Scientist: A phenylalanine sits amid aspartates and glutamates in a loop of our target, a bacterial stress protein.

The target sequence is: MVEPEVTSEEMKKEEKELLRHMVIFKFKDDASEEAVARLNDSFNDLPNHIPVIKDFEWGLNDSPESFDQDFTHCYMITFHSEKDRDSVYTPHPKHQEFVASLQPHLGKVFVVDYWAK

The starting binder, an antibody Fv, is: VH: QVQLVQSGAEVKKPGASVKVSCKAFGYGITYSTMHWVRQAPGQGLEWVGWIKVYMDKTNYAQKFQGRVTMTRDTSISTAYMELSRLRSDDTAVYYCARNSEDNPAKMIWGQGTMVTVSS VL: DIQMTQSPSSVSASVGDRVTIACRASESIFDFLNWYQQRPGKAPQLLIYAADNLESGVPSRFSGSGSGTDFTLTINSLQPEDFATYYCQQFKTKKLTFGGGTKLEIK

Here is the predicted structure of the unmutated complex.
Amino acid sequence: MVEPEVTSEEMKKEEKELLRHMVIFKFKDDASEEAVARLNDSFNDLPNHIPVIKDFEWGLNDSPESFDQDFTHCYMITFHSEKDRDSVYTPHPKHQEFVASLQPHLGKVFVVDYWAK
Amino acid sequence: QVQLVQSGAEVKKPGASVKVSCKAFGYGITYSTMHWVRQAPGQGLEWVGWIKVYMDKTNYAQKFQGRVTMTRDTSISTAYMELSRLRSDDTAVYYCARNSEDNPAKMIWGQGTMVTVSS
Amino acid sequence: DIQMTQSPSSVSASVGDRVTIACRASESIFDFLNWYQQRPGKAPQLLIYAADNLESGVPSRFSGSGSGTDFTLTINSLQPEDFATYYCQQFKTKKLTFGGGTKLEIK
């Protein structure tokens, strides 16, 4: 029976695999610069409270192409597993607090999740 | 709906500069790209450049490089285009335009600013 | 840069006529094309967006078609108020470019 060895390899593979959570925002025209700056700081601070976030990066949209739907703020969050994303990150009080503070200022959002190849 | 209102007509001599303003009413311009387009009398529409307000980055058509500066003041929801070393062939109506918040395919245009360059 | 070639540069037509205006892009712009109507002394007014979508308040006698590189604006049953200049404009890139315009003169 090889279930213990397969389970061990599956656990090691999950720890090496990168689950990307890409989040892209367009804020409402009436969102203040101060509010957006605080939201950006709050989002960047989540890794300090949510250890399952293995990597975090962000930037402003500099695309010369019009395929971008005029989104402005781009974020990439990395996890090692679906369980980390779904059972730890998503329900985390700090994540929920961020989402609540974002809602009044958010014009639209785009989200894609994928396993890095 | 956002409405763009531009500054009044200008008469300038060759070699001078002009600064046209474009004020957004309704909501701010911070999270938008503002375009500037001009139209010489009896001629077509010519793109001058854009400013991505949220990152204060500009892109100018090659023929205006070195003579045009696009800026903004988000505290008063206003974009600016300044054109220096004016020539008689810079005589045109200058328009600001931005994408609609609801639909990026749609453009919202200011009423235009006539700039006349004559000796 | 994406070059927009518009034809004809002018056309004379009678009230009730059907008018067709062509716009060609130097490369595929998918459906990222707008049509504007400009009356003398006025700013351009959006007529059709994304190749074939009528802007609110535009009469149904106007229609747009095409994708890729070849686009057409059609005015069915021309009316006196349709005297204007018409421009196509690509927005596949944020470096916008315009067709040269078509001046429509009513006989």

How do they meet?

Colleague: That residue, target Phe67, lies against the light chain, while the heavy chain reaches from target Asp29 and Glu33 across to Leu60 and Asp62. All structures and outcomes here are computed predictions, with nothing measured experimentally. H: and L: mark the binder's heavy and light chains, and numbering is sequential along each chain.

Scientist: What does H:p.Tyr54Trp do in CDR-H2?

Colleague: Predicted affinity decreases sharply. H:Tyr54 rests against the target's strand residues Leu60 and Thr72 and hydrogen-bonds to the backbone of Asn61. Tryptophan is bulkier and lacks the hydroxyl, so it may fit poorly, but the variant has no reliable pose to confirm this. The starting design remains our reference, the best so far.

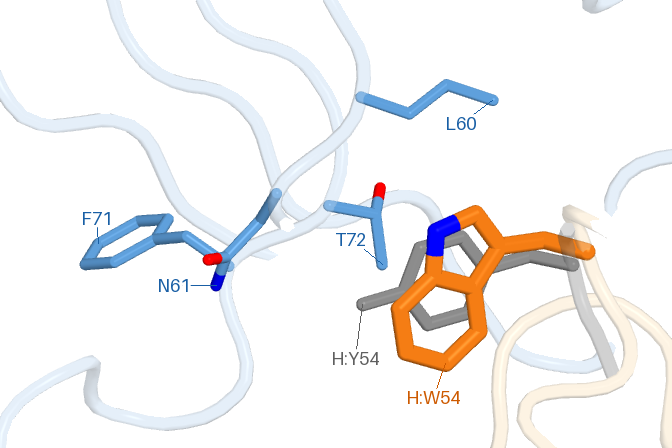
H:p.Tyr54Trp, with the old side chain gray, the new one orange, and target Leu60, Asn61, Phe71 and Thr72 blue. Throughout, dashed lines are the polar contacts of just the one model drawn; a bond that most other predictions lack is treated as absent in the text.

Scientist: And H:p.Glu101Asp, in CDR-H3?

Colleague: It ranks worse and is dropped. H:Glu101 lies against target Asp29 and hydrogen-bonds to its backbone, despite their like charges. Aspartate keeps the charge on a shorter side chain, perhaps leaving less freedom to avoid repulsion. The new complex is too uncertain to show what happens.

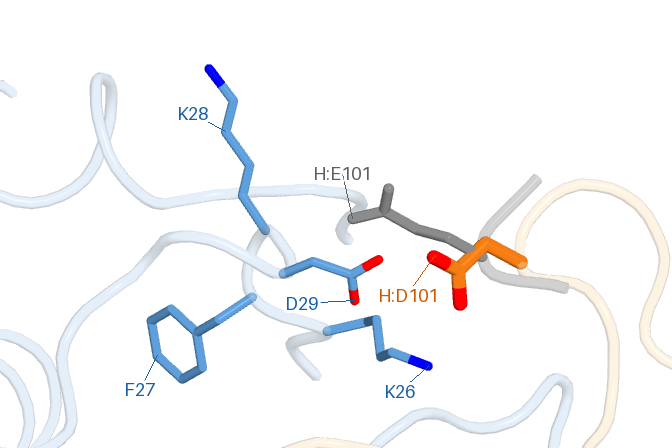
H:p.Glu101Asp beside target Lys26, Phe27, Lys28 and Asp29.

Scientist: How does H:p.Met55Tyr fare in CDR-H2?

Colleague: Predicted binding is reduced, so methionine stays. H:Met55 nestles against target Leu60 and Asp62. A flexible side chain may follow that surface better than a rigid ring, although the tyrosine variant cannot be placed with confidence.

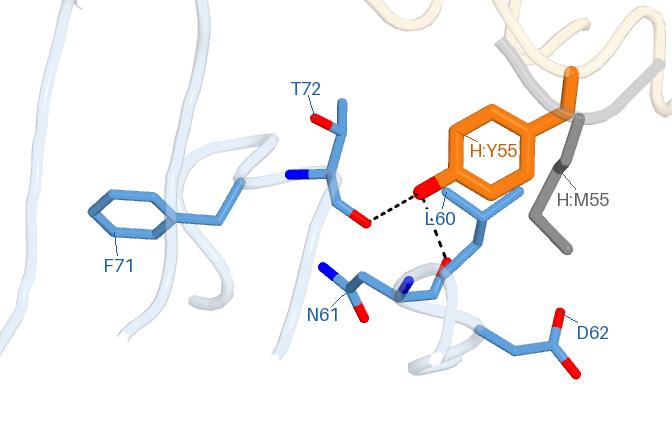
H:p.Met55Tyr near target Leu60, Asn61, Asp62, Phe71 and Thr72.

Scientist: What about H:p.Thr30Ser, in CDR-H1?

Colleague: Predicted affinity increases. H:Thr30 simply rests against Glu33, on a target helix, whereas serine keeps that contact and adds a hydrogen bond to it. Both residues carry a hydroxyl, so losing the methyl group probably lets it turn toward the carboxylate. This variant becomes the reference.

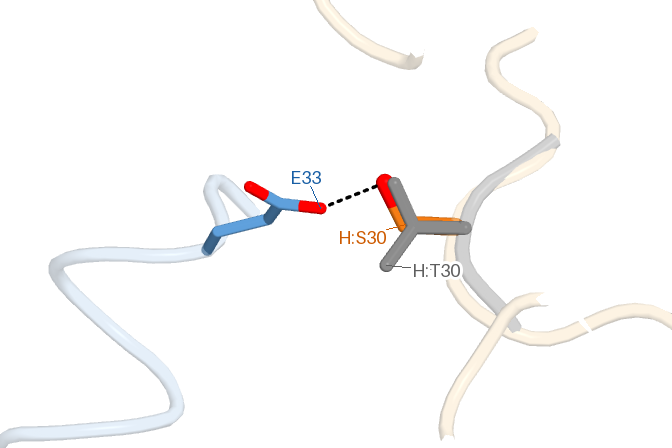
H:p.Thr30Ser next to target Glu33.

Scientist: With H:Ser30 in place, what comes of H:p.Tyr54Trp?

Colleague: It ranks worse, and the reference stands. Tryptophan still covers target Leu60 and Thr72, but the hydrogen bond to the Asn61 backbone is gone. Elsewhere, L:Lys94 trades a bond to the target's Glu65 backbone for a salt bridge with Asp70. The result suggests that aromatic packing alone does not replace what tyrosine offers.

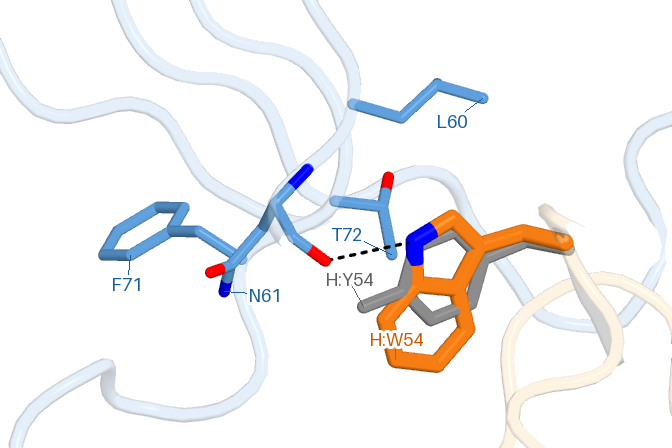
H:p.Tyr54Trp with target Leu60, Asn61, Phe71 and Thr72.

Scientist: And the neighboring swap, H:p.Met55Ile?

Colleague: It is predicted to be damaging and is not kept. Isoleucine touches target Leu60 and Asp62 just as methionine does, and L:Lys94 makes the same trade as in the previous variant. These contacts do not clearly explain the loss. Isoleucine branches close to the backbone, which may make its fit less comfortable.

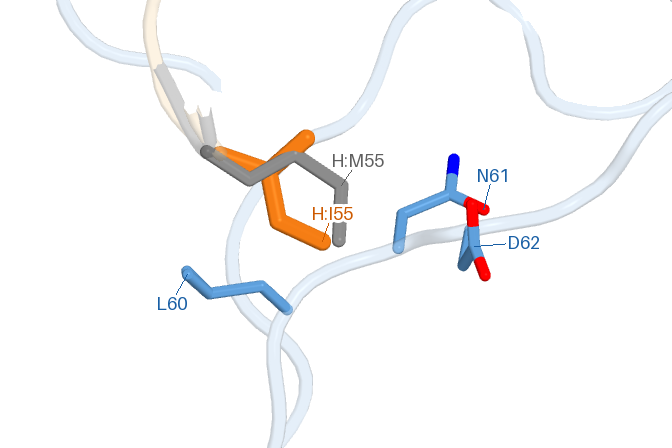
H:p.Met55Ile beside target Leu60, Asn61 and Asp62.

Scientist: What happens with L:p.Phe30Ser, in CDR-L1?

Colleague: Predicted binding is essentially unchanged. L:Phe30 leans on target Phe67, while serine makes no lasting contact with the target. That aromatic contact therefore looks dispensable, possibly because L:Phe32 and L:Lys92 also lie against Phe67. The reference keeps its phenylalanine.

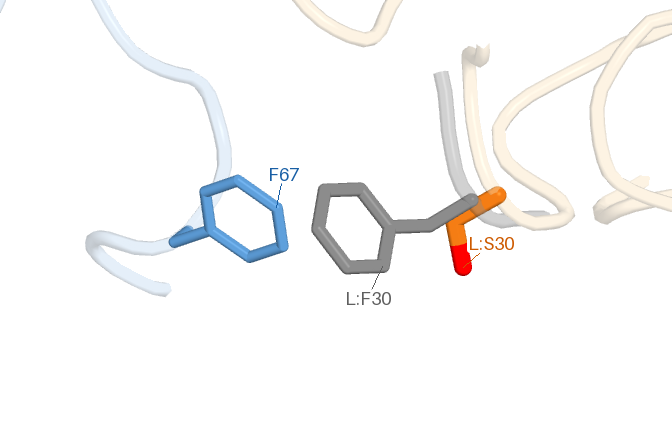
L:p.Phe30Ser next to target Phe67.

Scientist: How about H:p.Met107Leu, in CDR-H3?

Colleague: This variant ranks better. Neither residue has a steady contact with the target, but the interface shifts elsewhere. H:Asn99 gains a hydrogen bond to target Asp70. L:Lys94 gains a salt bridge to that same aspartate and settles against target Pro64, while losing its bond to the Glu65 backbone. Leucine may act indirectly, by adjusting how the binder's loops sit. It joins H:Ser30 in the reference.

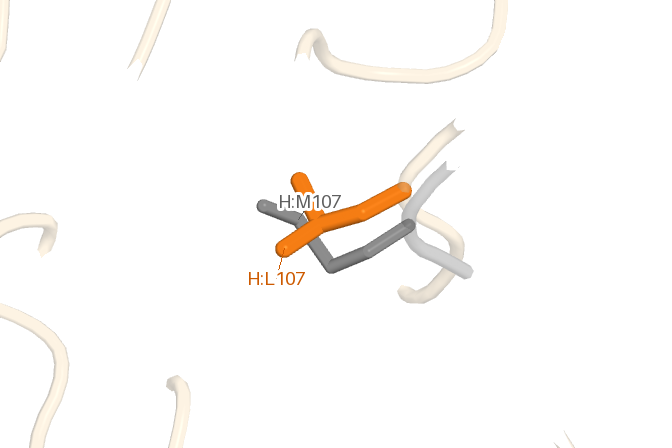
H:p.Met107Leu, with no target residue close enough to be drawn.

Scientist: On that background, what does H:p.Tyr54Trp give?

Colleague: A large decrease in predicted affinity. Tryptophan again keeps the packing against target Leu60 and Thr72 without the bond to the Asn61 backbone, and L:Lys94 loses its contact with target Pro64. Tyrosine stays. Its advantage on each background suggests that this spot suits a ring for the nonpolar surface together with a hydroxyl for the exposed backbone.

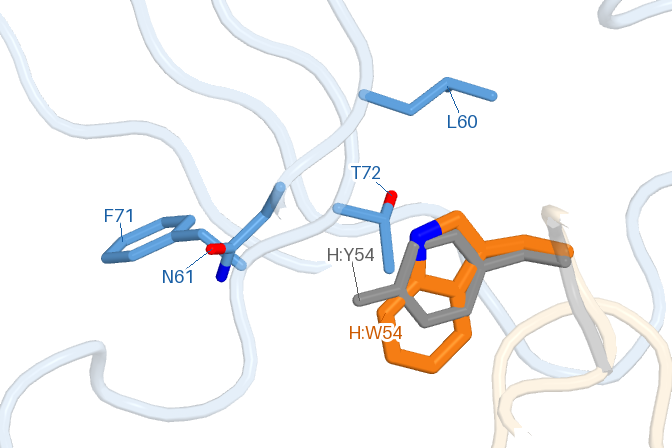
H:p.Tyr54Trp among target Leu60, Asn61, Phe71 and Thr72.

Scientist: And H:p.Met55Ile on the same reference?

Colleague: It ranks far worse and is set aside. The local contacts with target Leu60 and Asp62 persist, but H:Tyr31 comes away from target Phe27, and L:Lys94 from target Pro64. The branched side chain may shift how the whole binder sits, so a hydrophobic replacement can keep its own neighbors while disturbing contacts in other loops.

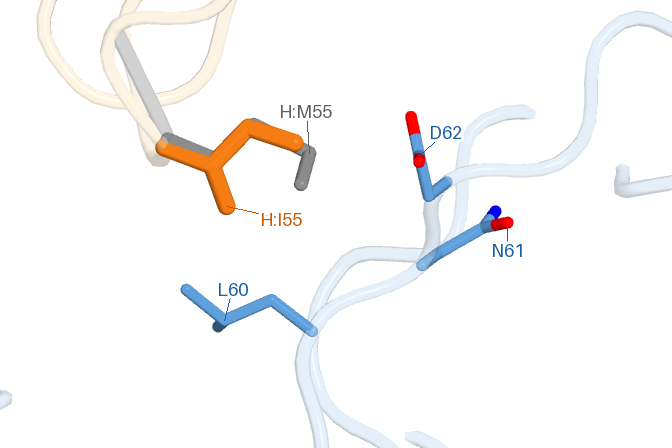
H:p.Met55Ile with target Leu60, Asn61 and Asp62.

Scientist: What is the outcome of H:p.Gly28Ile, in CDR-H1?

Colleague: Predicted binding is greatly reduced, and glycine is retained. H:Gly28 only grazes target Asp29 in the reference, though their backbones are hydrogen-bonded in the starting design. No dependable pose emerges with isoleucine. There may be too little room for a side chain, or the loop may need a backbone shape that glycine adopts more easily.

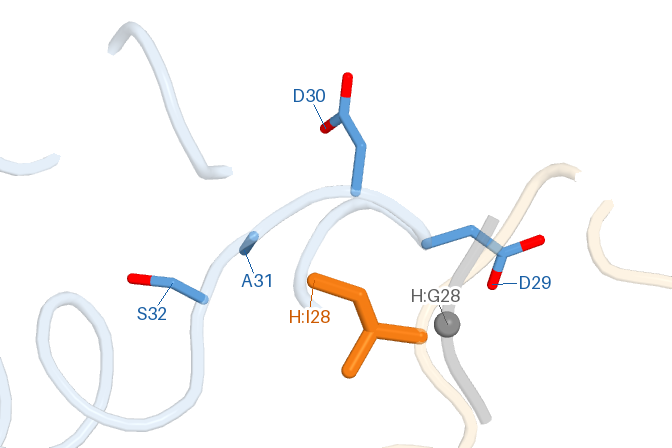
H:p.Gly28Ile near target Asp29, Asp30, Ala31 and Ser32.

Scientist: Back in CDR-H2, how does H:p.Met55Trp do?

Colleague: It is predicted to be strongly damaging, so the reference holds. Methionine's contacts with target Leu60 and Asp62 have no trustworthy counterpart to compare, because the variant's placement is uncertain. Bulk could matter for tryptophan and tyrosine, but isoleucine also loses. A preference for a flexible, unbranched side chain would fit all of them.

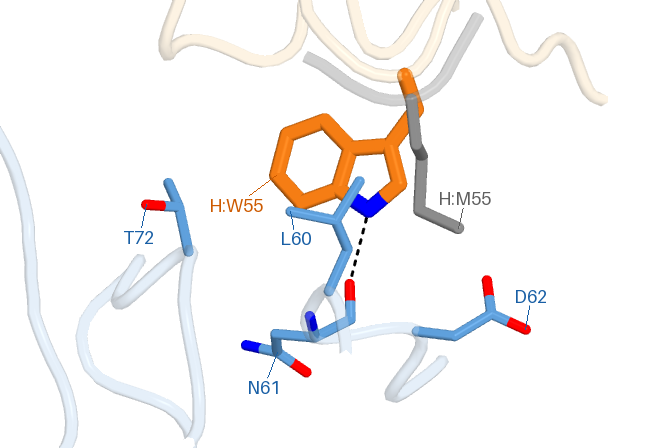
H:p.Met55Trp beside target Leu60, Asn61, Asp62 and Thr72.

Scientist: What follows from H:p.Pro104Gly, in CDR-H3?

Colleague: Predicted affinity decreases. H:Pro104 sits against target Gln69, whereas glycine merely brushes Asp70, and L:Lys94 loses its contact with target Pro64. Removing the proline ring takes away packing surface and probably loosens the loop. Either could account for the result, and proline stays.

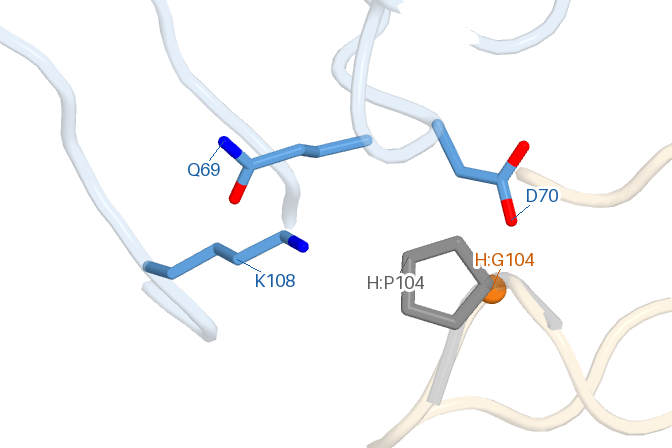
H:p.Pro104Gly near target Gln69, Asp70 and Lys108.

Scientist: And H:p.Thr33Ile, in CDR-H1?

Colleague: Predicted binding is greatly improved. H:Thr33 has no persistent target contact, and isoleucine only just reaches target Asp70. Elsewhere, L:Lys92 gains a salt bridge with target Glu65, while H:Asn99 stops packing against Asp70 but keeps its hydrogen bond. So light a direct contact hardly explains so large a gain. The larger, nonpolar side chain may settle the neighboring binder loops against the acidic target loop. This variant is the new reference.

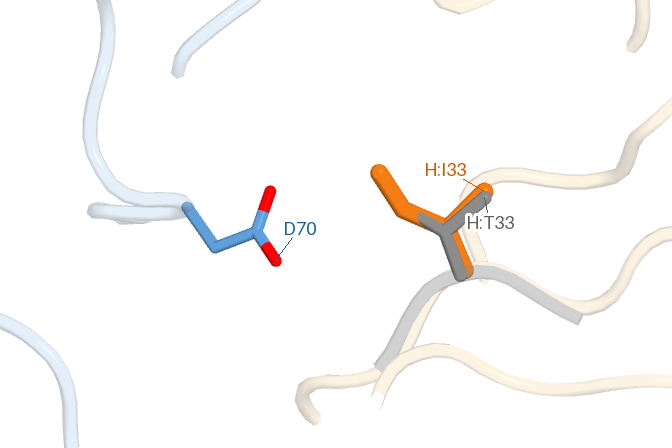
H:p.Thr33Ile next to target Asp70.

Scientist: What does L:p.Lys92Leu do in CDR-L3?

Colleague: It ranks worse, so lysine is kept. Leucine preserves the backbone's hydrogen bonding to target Ser66 and the contact with Phe67, but cannot form the salt bridge with Glu65. Since that is the only contact lost, the positive charge probably contributes here.

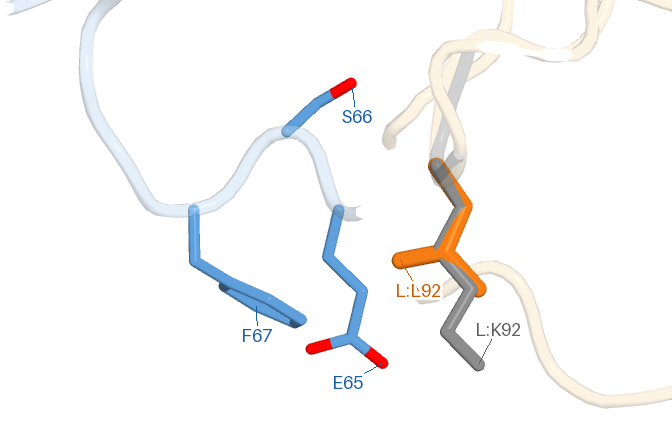
L:p.Lys92Leu with target Glu65, Ser66 and Phe67.

Scientist: And next door, L:p.Phe91Tyr?

Colleague: The swap is predicted to be tolerated, ranking about the same. Either residue hydrogen-bonds to target Ser66 through its own backbone, which may be why the extra hydroxyl matters little. H:Pro104 picks up a contact with target Asp70, without evident benefit, and the reference is unchanged.

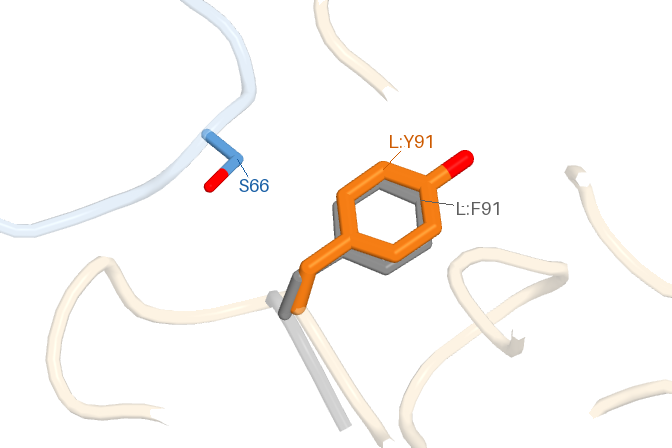
L:p.Phe91Tyr beside target Ser66.

Scientist: Which design is best overall?

Colleague: The one carrying H:p.Thr30Ser + H:p.Thr33Ile + H:p.Met107Leu. It ranks far better than the start, and its interface is predicted with confidence.

Its sequence is: VH: QVQLVQSGAEVKKPGASVKVSCKAFGYGISYSIMHWVRQAPGQGLEWVGWIKVYMDKTNYAQKFQGRVTMTRDTSISTAYMELSRLRSDDTAVYYCARNSEDNPAKLIWGQGTMVTVSS VL: DIQMTQSPSSVSASVGDRVTIACRASESIFDFLNWYQQRPGKAPQLLIYAADNLESGVPSRFSGSGSGTDFTLTINSLQPEDFATYYCQQFKTKKLTFGGGTKLEIK

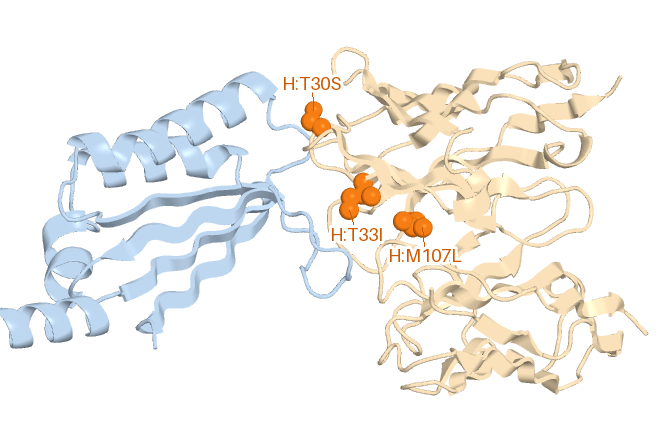
The whole final complex, with the target pale blue, the binder pale orange and the side chains that differ from the start as orange spheres.

Scientist: So what does this target want from a binder?

Colleague: The predictions favor positive charges and hydrogen-bond donors facing its acidic residues. L:Lys92 pairs with target Glu65, and the small hydroxyl side chain of H:Ser30 serves Glu33. The modelled interface also pairs H:Arg98 with target Asp29, H:Lys57 with Asp62, and L:Lys94 with Asp68 and Asp70, though no swap tests those positions.

Between the charges, they favor particular shapes: tyrosine at H:54 for packing and a backbone hydrogen bond, flexible methionine at H:55, and proline at H:104. H:Tyr31 covers target Phe27, Ala31 and Val36, and L:Phe32 meets Ser66 and Phe67, both likewise untested. Isoleucine at H:33 and leucine at H:107 are favored despite little or no direct contact, so supporting positions deserve attention too.

There is latitude for serine at L:30 and tyrosine at L:91. The predictions argue against tryptophan at H:54, aromatic residues or isoleucine at H:55, isoleucine in place of H:Gly28, shortening H:Glu101, glycine at H:104, and trading the charge of L:Lys92 for leucine.